Minibinder variants against the putative mRNA interferase YoeB

The target is the putative mRNA interferase YoeB from Bacteroidota: MYNIDFTSYALEDLAKLKKSEPKAFKKVTKLIEELRTHPEMGTGHPKPLGSNRVGEWSRKITDKHRLIYTIDNEQIIVLVISAYGHYDDK

Our starting binder, the first baseline, is: QLEENAWDVVKAVLNAESSAELRRIRREFKRVWAGSSNSRERIRLLEQLIMKIMRELEAEEAARALQ

Here is the predicted structure of the unmutated complex.
């Protein structure tokens, strides 16, 4: 199982979703739970990012919000970077 | 040792419905991770989250009491 860690931005994003978007919060909770066992597959269309975000992964929370995270397979750690808003495309 | 993933604590904090519940959660994870030097930054970030949410819950409780 992966340990899940969080940036300060990710924690603020999750608090924002919990407070103002309960449906999105329910979705992101499910997505993060999947990261414990299968961070590269599952719901939310997990995909690796390219360009200036190589090494980062994305899952869709809603049309407006993405879950961004990194995977360290040597230490078995997932770092959640952000969970609010949409990253820059290309 | 108790093996709590940071996500378990974050989930409990974000789903807490009272400031009393948040105080209990803070006490528990500080006890569990007290001996881990690797957890110092994680503890700090989680305490910041708790204080933010506790302030919001206390403001909501105070607002409700005025009605």
């Amino acid at each position: 199982m992966y340990n899940i860690d969080f940036t300060s931005y990710a924690l603020e994003d999750l608090a924002k979703l919990k407070k103002s978007e309960p449906k999105a919060f329910k979705k992101v909770t499910k997505l993060i739970e999947e990261l414990r066992t299968h961070p590269e597959m599952g719901t939310g269309h997990p995909k690796p990012l390219g360009s200036n975000r190589v090494g980062e992964w994305s899952r869709k929370i809603t049309d407006k919000h993405r879950l961004i995270y990194t995977i360290d397979n040597e230490q078995i750690i997932v770092l959640v970077i952000s969970a609010y808003g949409h990253y820059d495309d290309k | 040792q108790l093996e709590e993933n940071a996500w378990d604590v974050v989930k409990a904090v974000l789903n807490a419905e009272s400031s009393a519940e948040l105080r209990r959660i803070r006490r528990e994870f500080k006890r569990v991770w007290a001996g881990s030097s690797n957890s110092r930054e994680r503890i700090r970030l989680l305490e910041q989250l708790i204080m933010k949410i506790m302030r919001e819950l206390e403001a909501e409780e105070a607002a409700r009491a005025l009605q």

All structures and binding outcomes here are computed predictions, with no experiment behind them.

We begin with L14Y+K52T+E56K. Binder Leu14 rests against the target's Leu14, Ala15 and Phe25, while Lys52 and Glu56 graze target Ala15 and Lys19. The mutant shows a predicted loss of affinity. Tyrosine keeps leucine's partners and adds hydrogen bonds, but the other new residues make no lasting contact, and binder Asn5 loses its bond to the target's Tyr2 backbone. We cannot single out a cause, and the baseline stays.

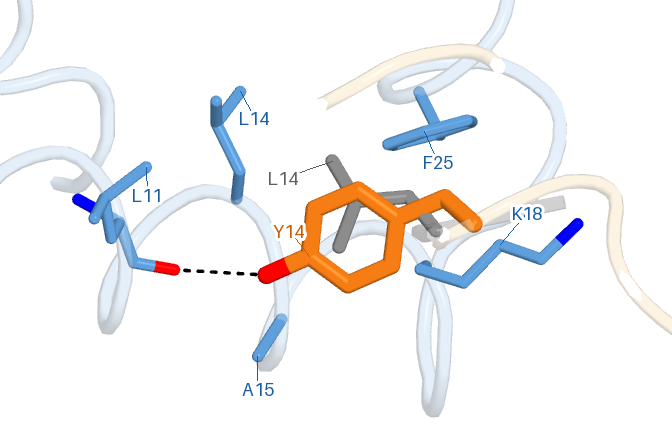
L14Y is shown with the old side chain gray, the new one orange, and target residues including Leu14, Ala15 and Phe25 blue. In every panel, a dashed line is a polar contact in that particular model; only those that persist from model to model count as bonds in the text.

Next, R42Q changes an arginine in the binder's third helix that forms a salt bridge with target Asp5. Judged against the baseline, the predicted hold is far firmer. Glutamine lies against target Asp5 and Phe6 and hydrogen-bonds to the Phe6 backbone. A shorter, neutral amide probably suits this strand, even though binder Asn5 loses its bonds to the target's backbone. We carry R42Q forward.

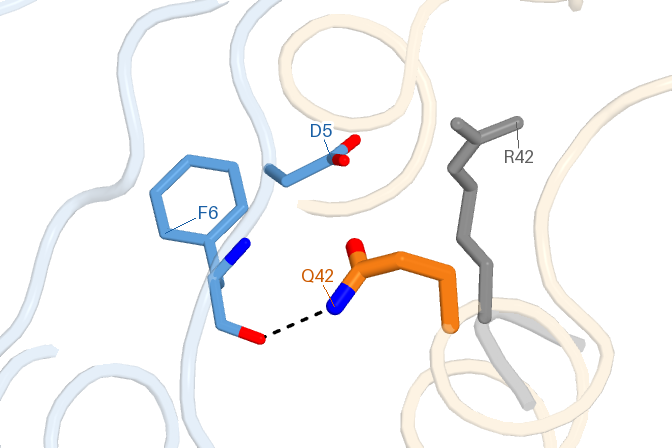
R42Q is shown beside target Asp5 and Phe6.

N5D changes a binder loop residue that now only brushes target Asn3 and Arg36. This mutant is expected to keep about the baseline's affinity. Aspartate forms a salt bridge with Arg36, perhaps gaining only enough to repay the cost of shedding water. We keep asparagine.

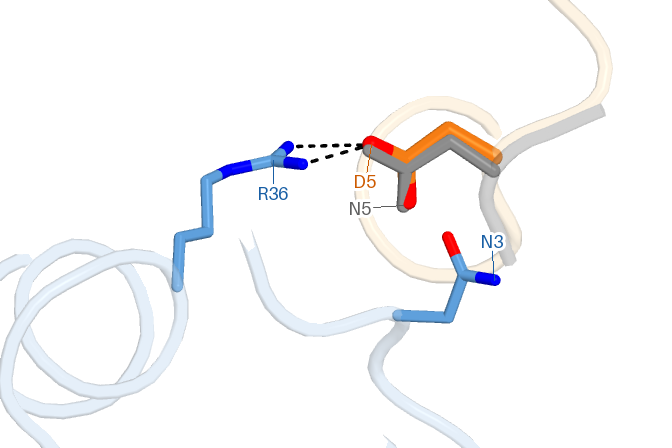
N5D is shown with target Asn3 and Arg36.

N5Y+A6E+K11D changes that asparagine and two residues of the binder's first helix: Ala6, which touches target Phe6, and Lys11, which pairs with target Glu33. Compared with the baseline, it produces far looser predicted binding. Tyrosine finds no steady partner, while the new Glu6 sits near target Asp5 and the new Asp11 near Glu33. Repulsion between acids is a likely contributor.

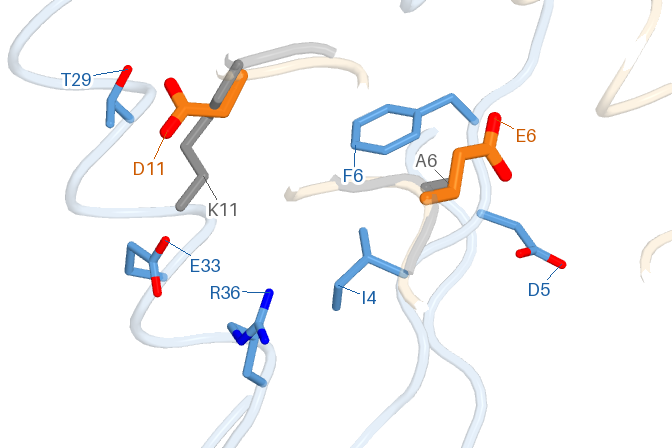
A6E and K11D are shown with target Asp5, Phe6, Glu33 and Arg36.

Now take K11G+Q42G. Binder Lys11 bridges to target Glu33, and Gln42 bonds to the target's Phe6 backbone. With these changes, the modelled hold loosens greatly. Neither glycine stays in contact with the target. The lost interactions probably matter, and glycine may also destabilize both helices.

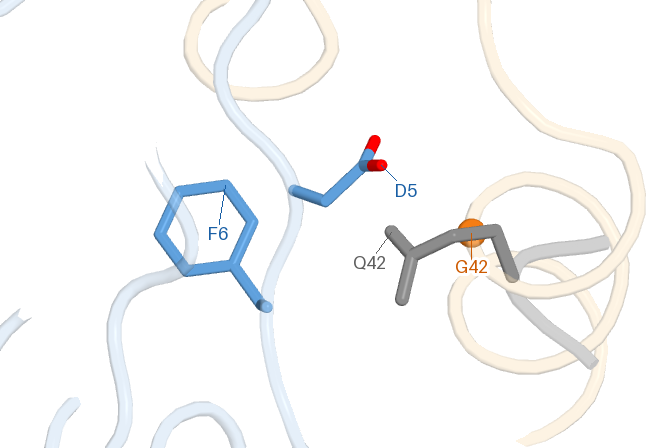
Q42G is shown beside target Asp5 and Phe6.

In E4L+W7V+Q42H, we replace binder Glu4, which grazes target Asn3, along with Gln42 and Trp7. The tryptophan nestles against target Phe6, Thr29 and Ile32 and hydrogen-bonds to Glu33. For this mutant, predicted binding strength shrinks sharply. No reliable bound arrangement emerges, so we have no new contacts to read, though losing the large ring is a plausible cause.

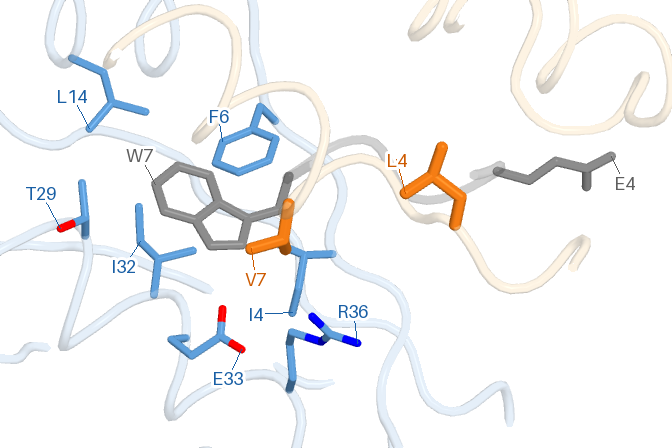
W7V and E4L are shown with target Phe6, Thr29, Ile32 and Glu33.

W7N changes only that tryptophan, with its nonpolar contacts and its bond to target Glu33. The result is a predicted loss of affinity. Asparagine still bonds to Glu33 and touches target Ile4 and Ile32, but gives up Phe6 and Thr29. This suggests that the hydrogen bond cannot stand in for the ring's broad surface.

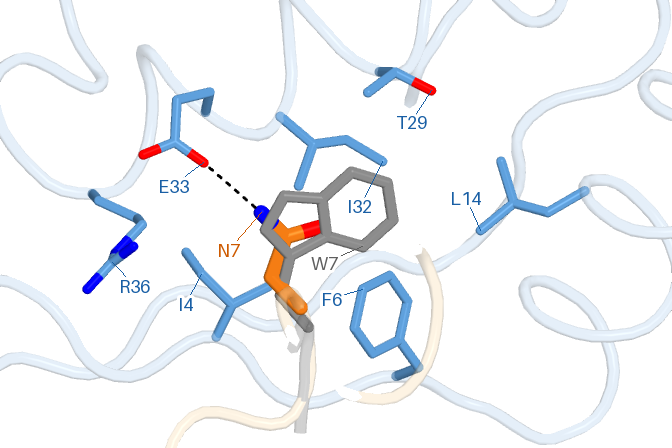
W7N is shown among target Ile4, Phe6, Thr29, Ile32 and Glu33.

N5S+D8G+L14S replaces the binder's lightly engaged Asn5, its Asp8, which pairs with target Arg36, and its Leu14, on the patch around target Phe25. Against the baseline, the computed hold is far looser. The salt bridge disappears, and Ser14 touches target Lys18 and Phe25 but leaves target Leu14 and Ala15. Lost charge pairing and thinner nonpolar cover may both contribute.

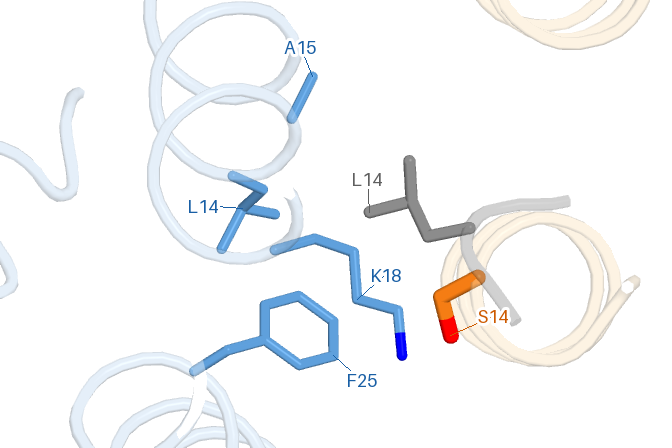
L14S is shown with target Leu14, Ala15, Lys18 and Phe25.

V10M+N15E falls in the binder's first helix, where Val10 sits against target Phe6 and Leu11, and Asn15 hydrogen-bonds to target Lys18. This mutant is predicted to lose a great deal of affinity. Methionine additionally reaches target Leu14, while glutamate only skims Lys18 despite their opposite charges. Crowding, the missing hydrogen bond or both could be responsible.

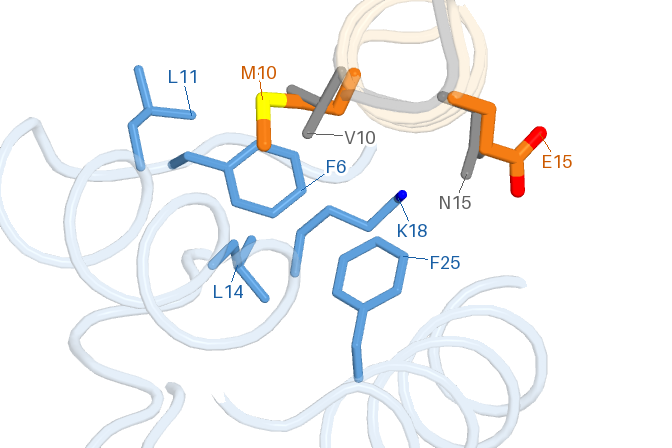
V10M and N15E are shown with target Phe6, Leu11, Leu14 and Lys18.

N38V changes a binder loop residue in faint contact with target Asn3. Compared with the baseline, it produces looser predicted binding. Valine has no stable partner on the target, but so small a difference in contacts does little to explain the result.

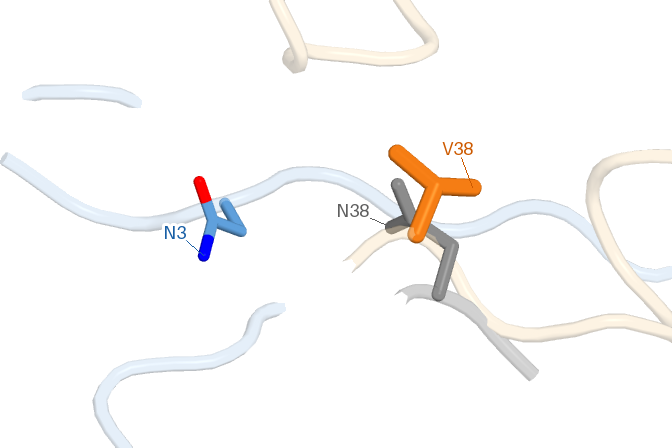
N38V is shown with target Asn3.

E4N+L14E returns to binder Glu4, near target Asn3, and binder Leu14, on target Leu14, Ala15 and Phe25. With this pair, the predicted hold loosens greatly. Asn4 remains marginal, Glu14 loses touch with target Leu14, and binder Val10 comes away from target Leu11. Placing a charge on a nonpolar patch is the likelier problem, though the changes are not separated.

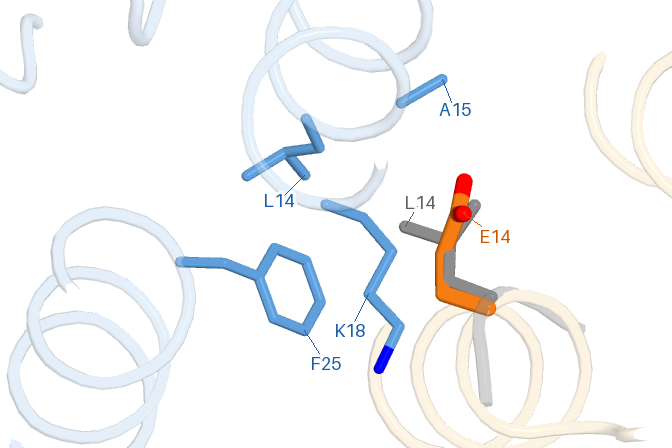
L14E is shown with target Leu14, Ala15, Lys18 and Phe25.

In A6P+M51A, binder Ala6 touches target Phe6, while Met51, in the third helix, has no regular contact. For this mutant, predicted binding strength grows. Proline meets both target Ile4 and Phe6, and binder Asn5 regains its bonds to the backbone of target Tyr2 and Ile4. Ala51 stays out of the interface. Proline is well tolerated at the start of a helix and may steady the adjoining loop, but we cannot divide the credit. Both changes join R42Q in the baseline.

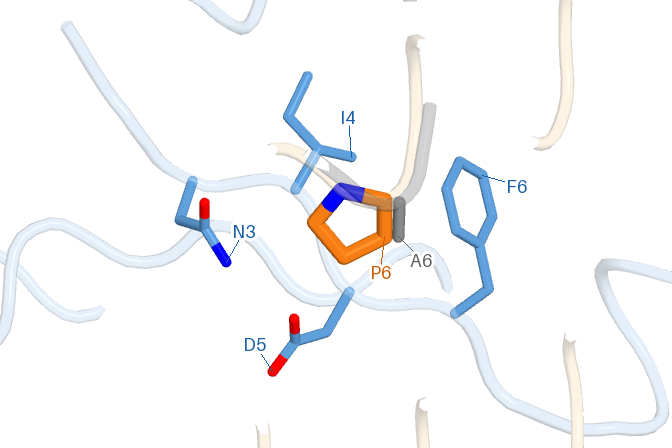
A6P is shown beside target Asn3, Ile4, Asp5 and Phe6.

L14Q+Q42W replaces the binder's leucine on the target's Phe25 patch and its glutamine at target Asp5 and Phe6. The mutant shows a large predicted loss of affinity. The binder cannot be placed with confidence, so contacts offer no explanation. Plausibly, glutamine is too polar for the patch, or tryptophan cannot reproduce the backbone bond.

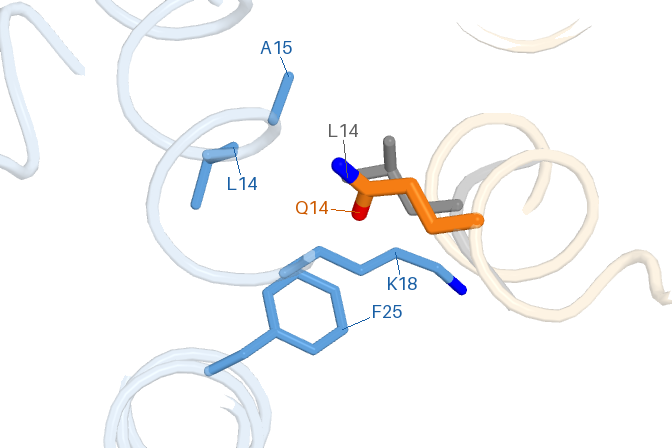
L14Q is shown with target Leu14, Ala15, Lys18 and Phe25.

E4T+W7K+L14F changes binder Glu4 near target Asn3, Trp7 on target Ile4, Phe6, Thr29 and Ile32, and Leu14 by target Phe25. Judged against the baseline, the predicted hold is far looser. Again there is no trustworthy bound structure. Given W7N, we may suspect the missing tryptophan, without clearing the other changes.

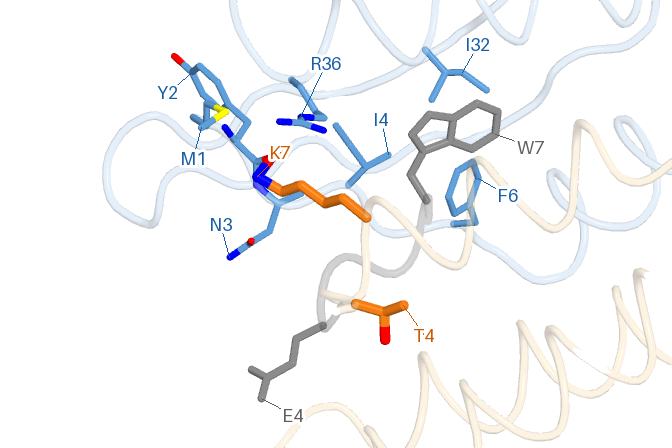
W7K and E4T are shown with target Asn3, Ile4, Phe6 and Ile32.

N5W replaces the binder asparagine that now touches target Asn3 and bonds to the backbone of Tyr2 and Ile4. This mutant is expected to lose affinity. Tryptophan leans on target Met1 and Arg36 instead, and binder Pro6 loses contact with target Ile4. The added bulk apparently does not make up for the backbone bonds available in this baseline.

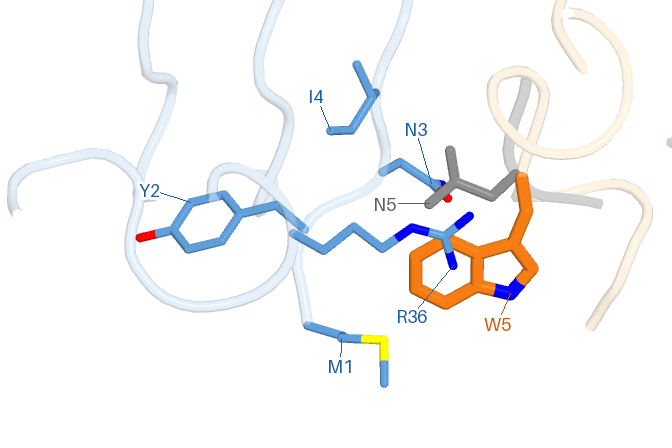
N5W is shown with target Met1, Tyr2, Asn3, Ile4 and Arg36.

E3T+Q48E+I50F changes binder Glu3, in the opening loop, and Gln48 and Ile50, in the third helix, none of which steadily touches the target. Compared with the baseline, it produces tighter predicted binding. The new residues make no steady contact either, so the interface does not explain the gain. We keep all three.

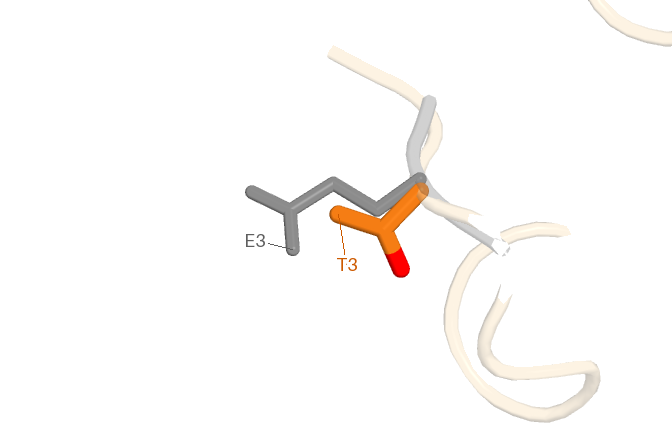
E3T is shown with no target residue near enough to draw.

The best design overall is therefore E3T+A6P+R42Q+Q48E+I50F+M51A, predicted to bind far better than the start through a confidently modelled interface: QLTENPWDVVKAVLNAESSAELRRIRREFKRVWAGSSNSREQIRLLEELFAKIMRELEAEEAARALQ

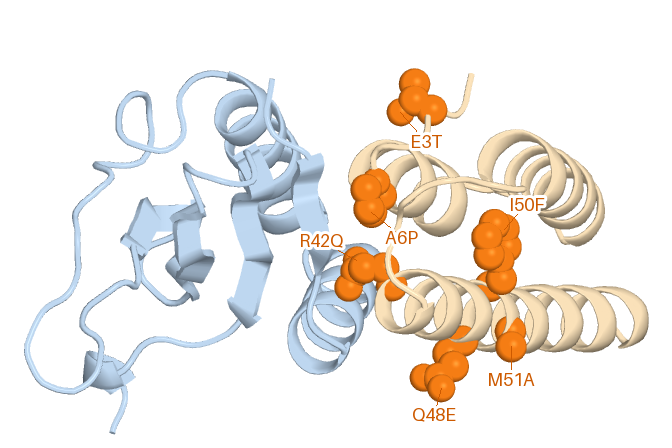
The final complex is shown with the target pale blue, the binder pale orange, and side chains that differ from the start as orange spheres.

So what does this target want? The predictions favor a nonpolar face on the binder's first helix: a broad Trp7 over target Ile4, Phe6, Thr29 and Ile32, a compact Val10 on target Phe6 and Leu11, and Leu14 by target Phe25. The favored design starts that helix with Pro6 and borders the face with Asp8, Lys11 and Asn15, which meet target Arg36, Glu33 and Lys18, respectively.

Along the target's backbone, the predictions favor neutral amides, most clearly binder Gln42, and also Asn5 when it is positioned to bond. They disfavor shrinking Trp7, putting tryptophan at binder position 5, or valine at 38. On the less certain evidence of combined changes, they also argue against polar residues at binder position 14, acids facing target Asp5 or Glu33, and glycine at the helical contact positions.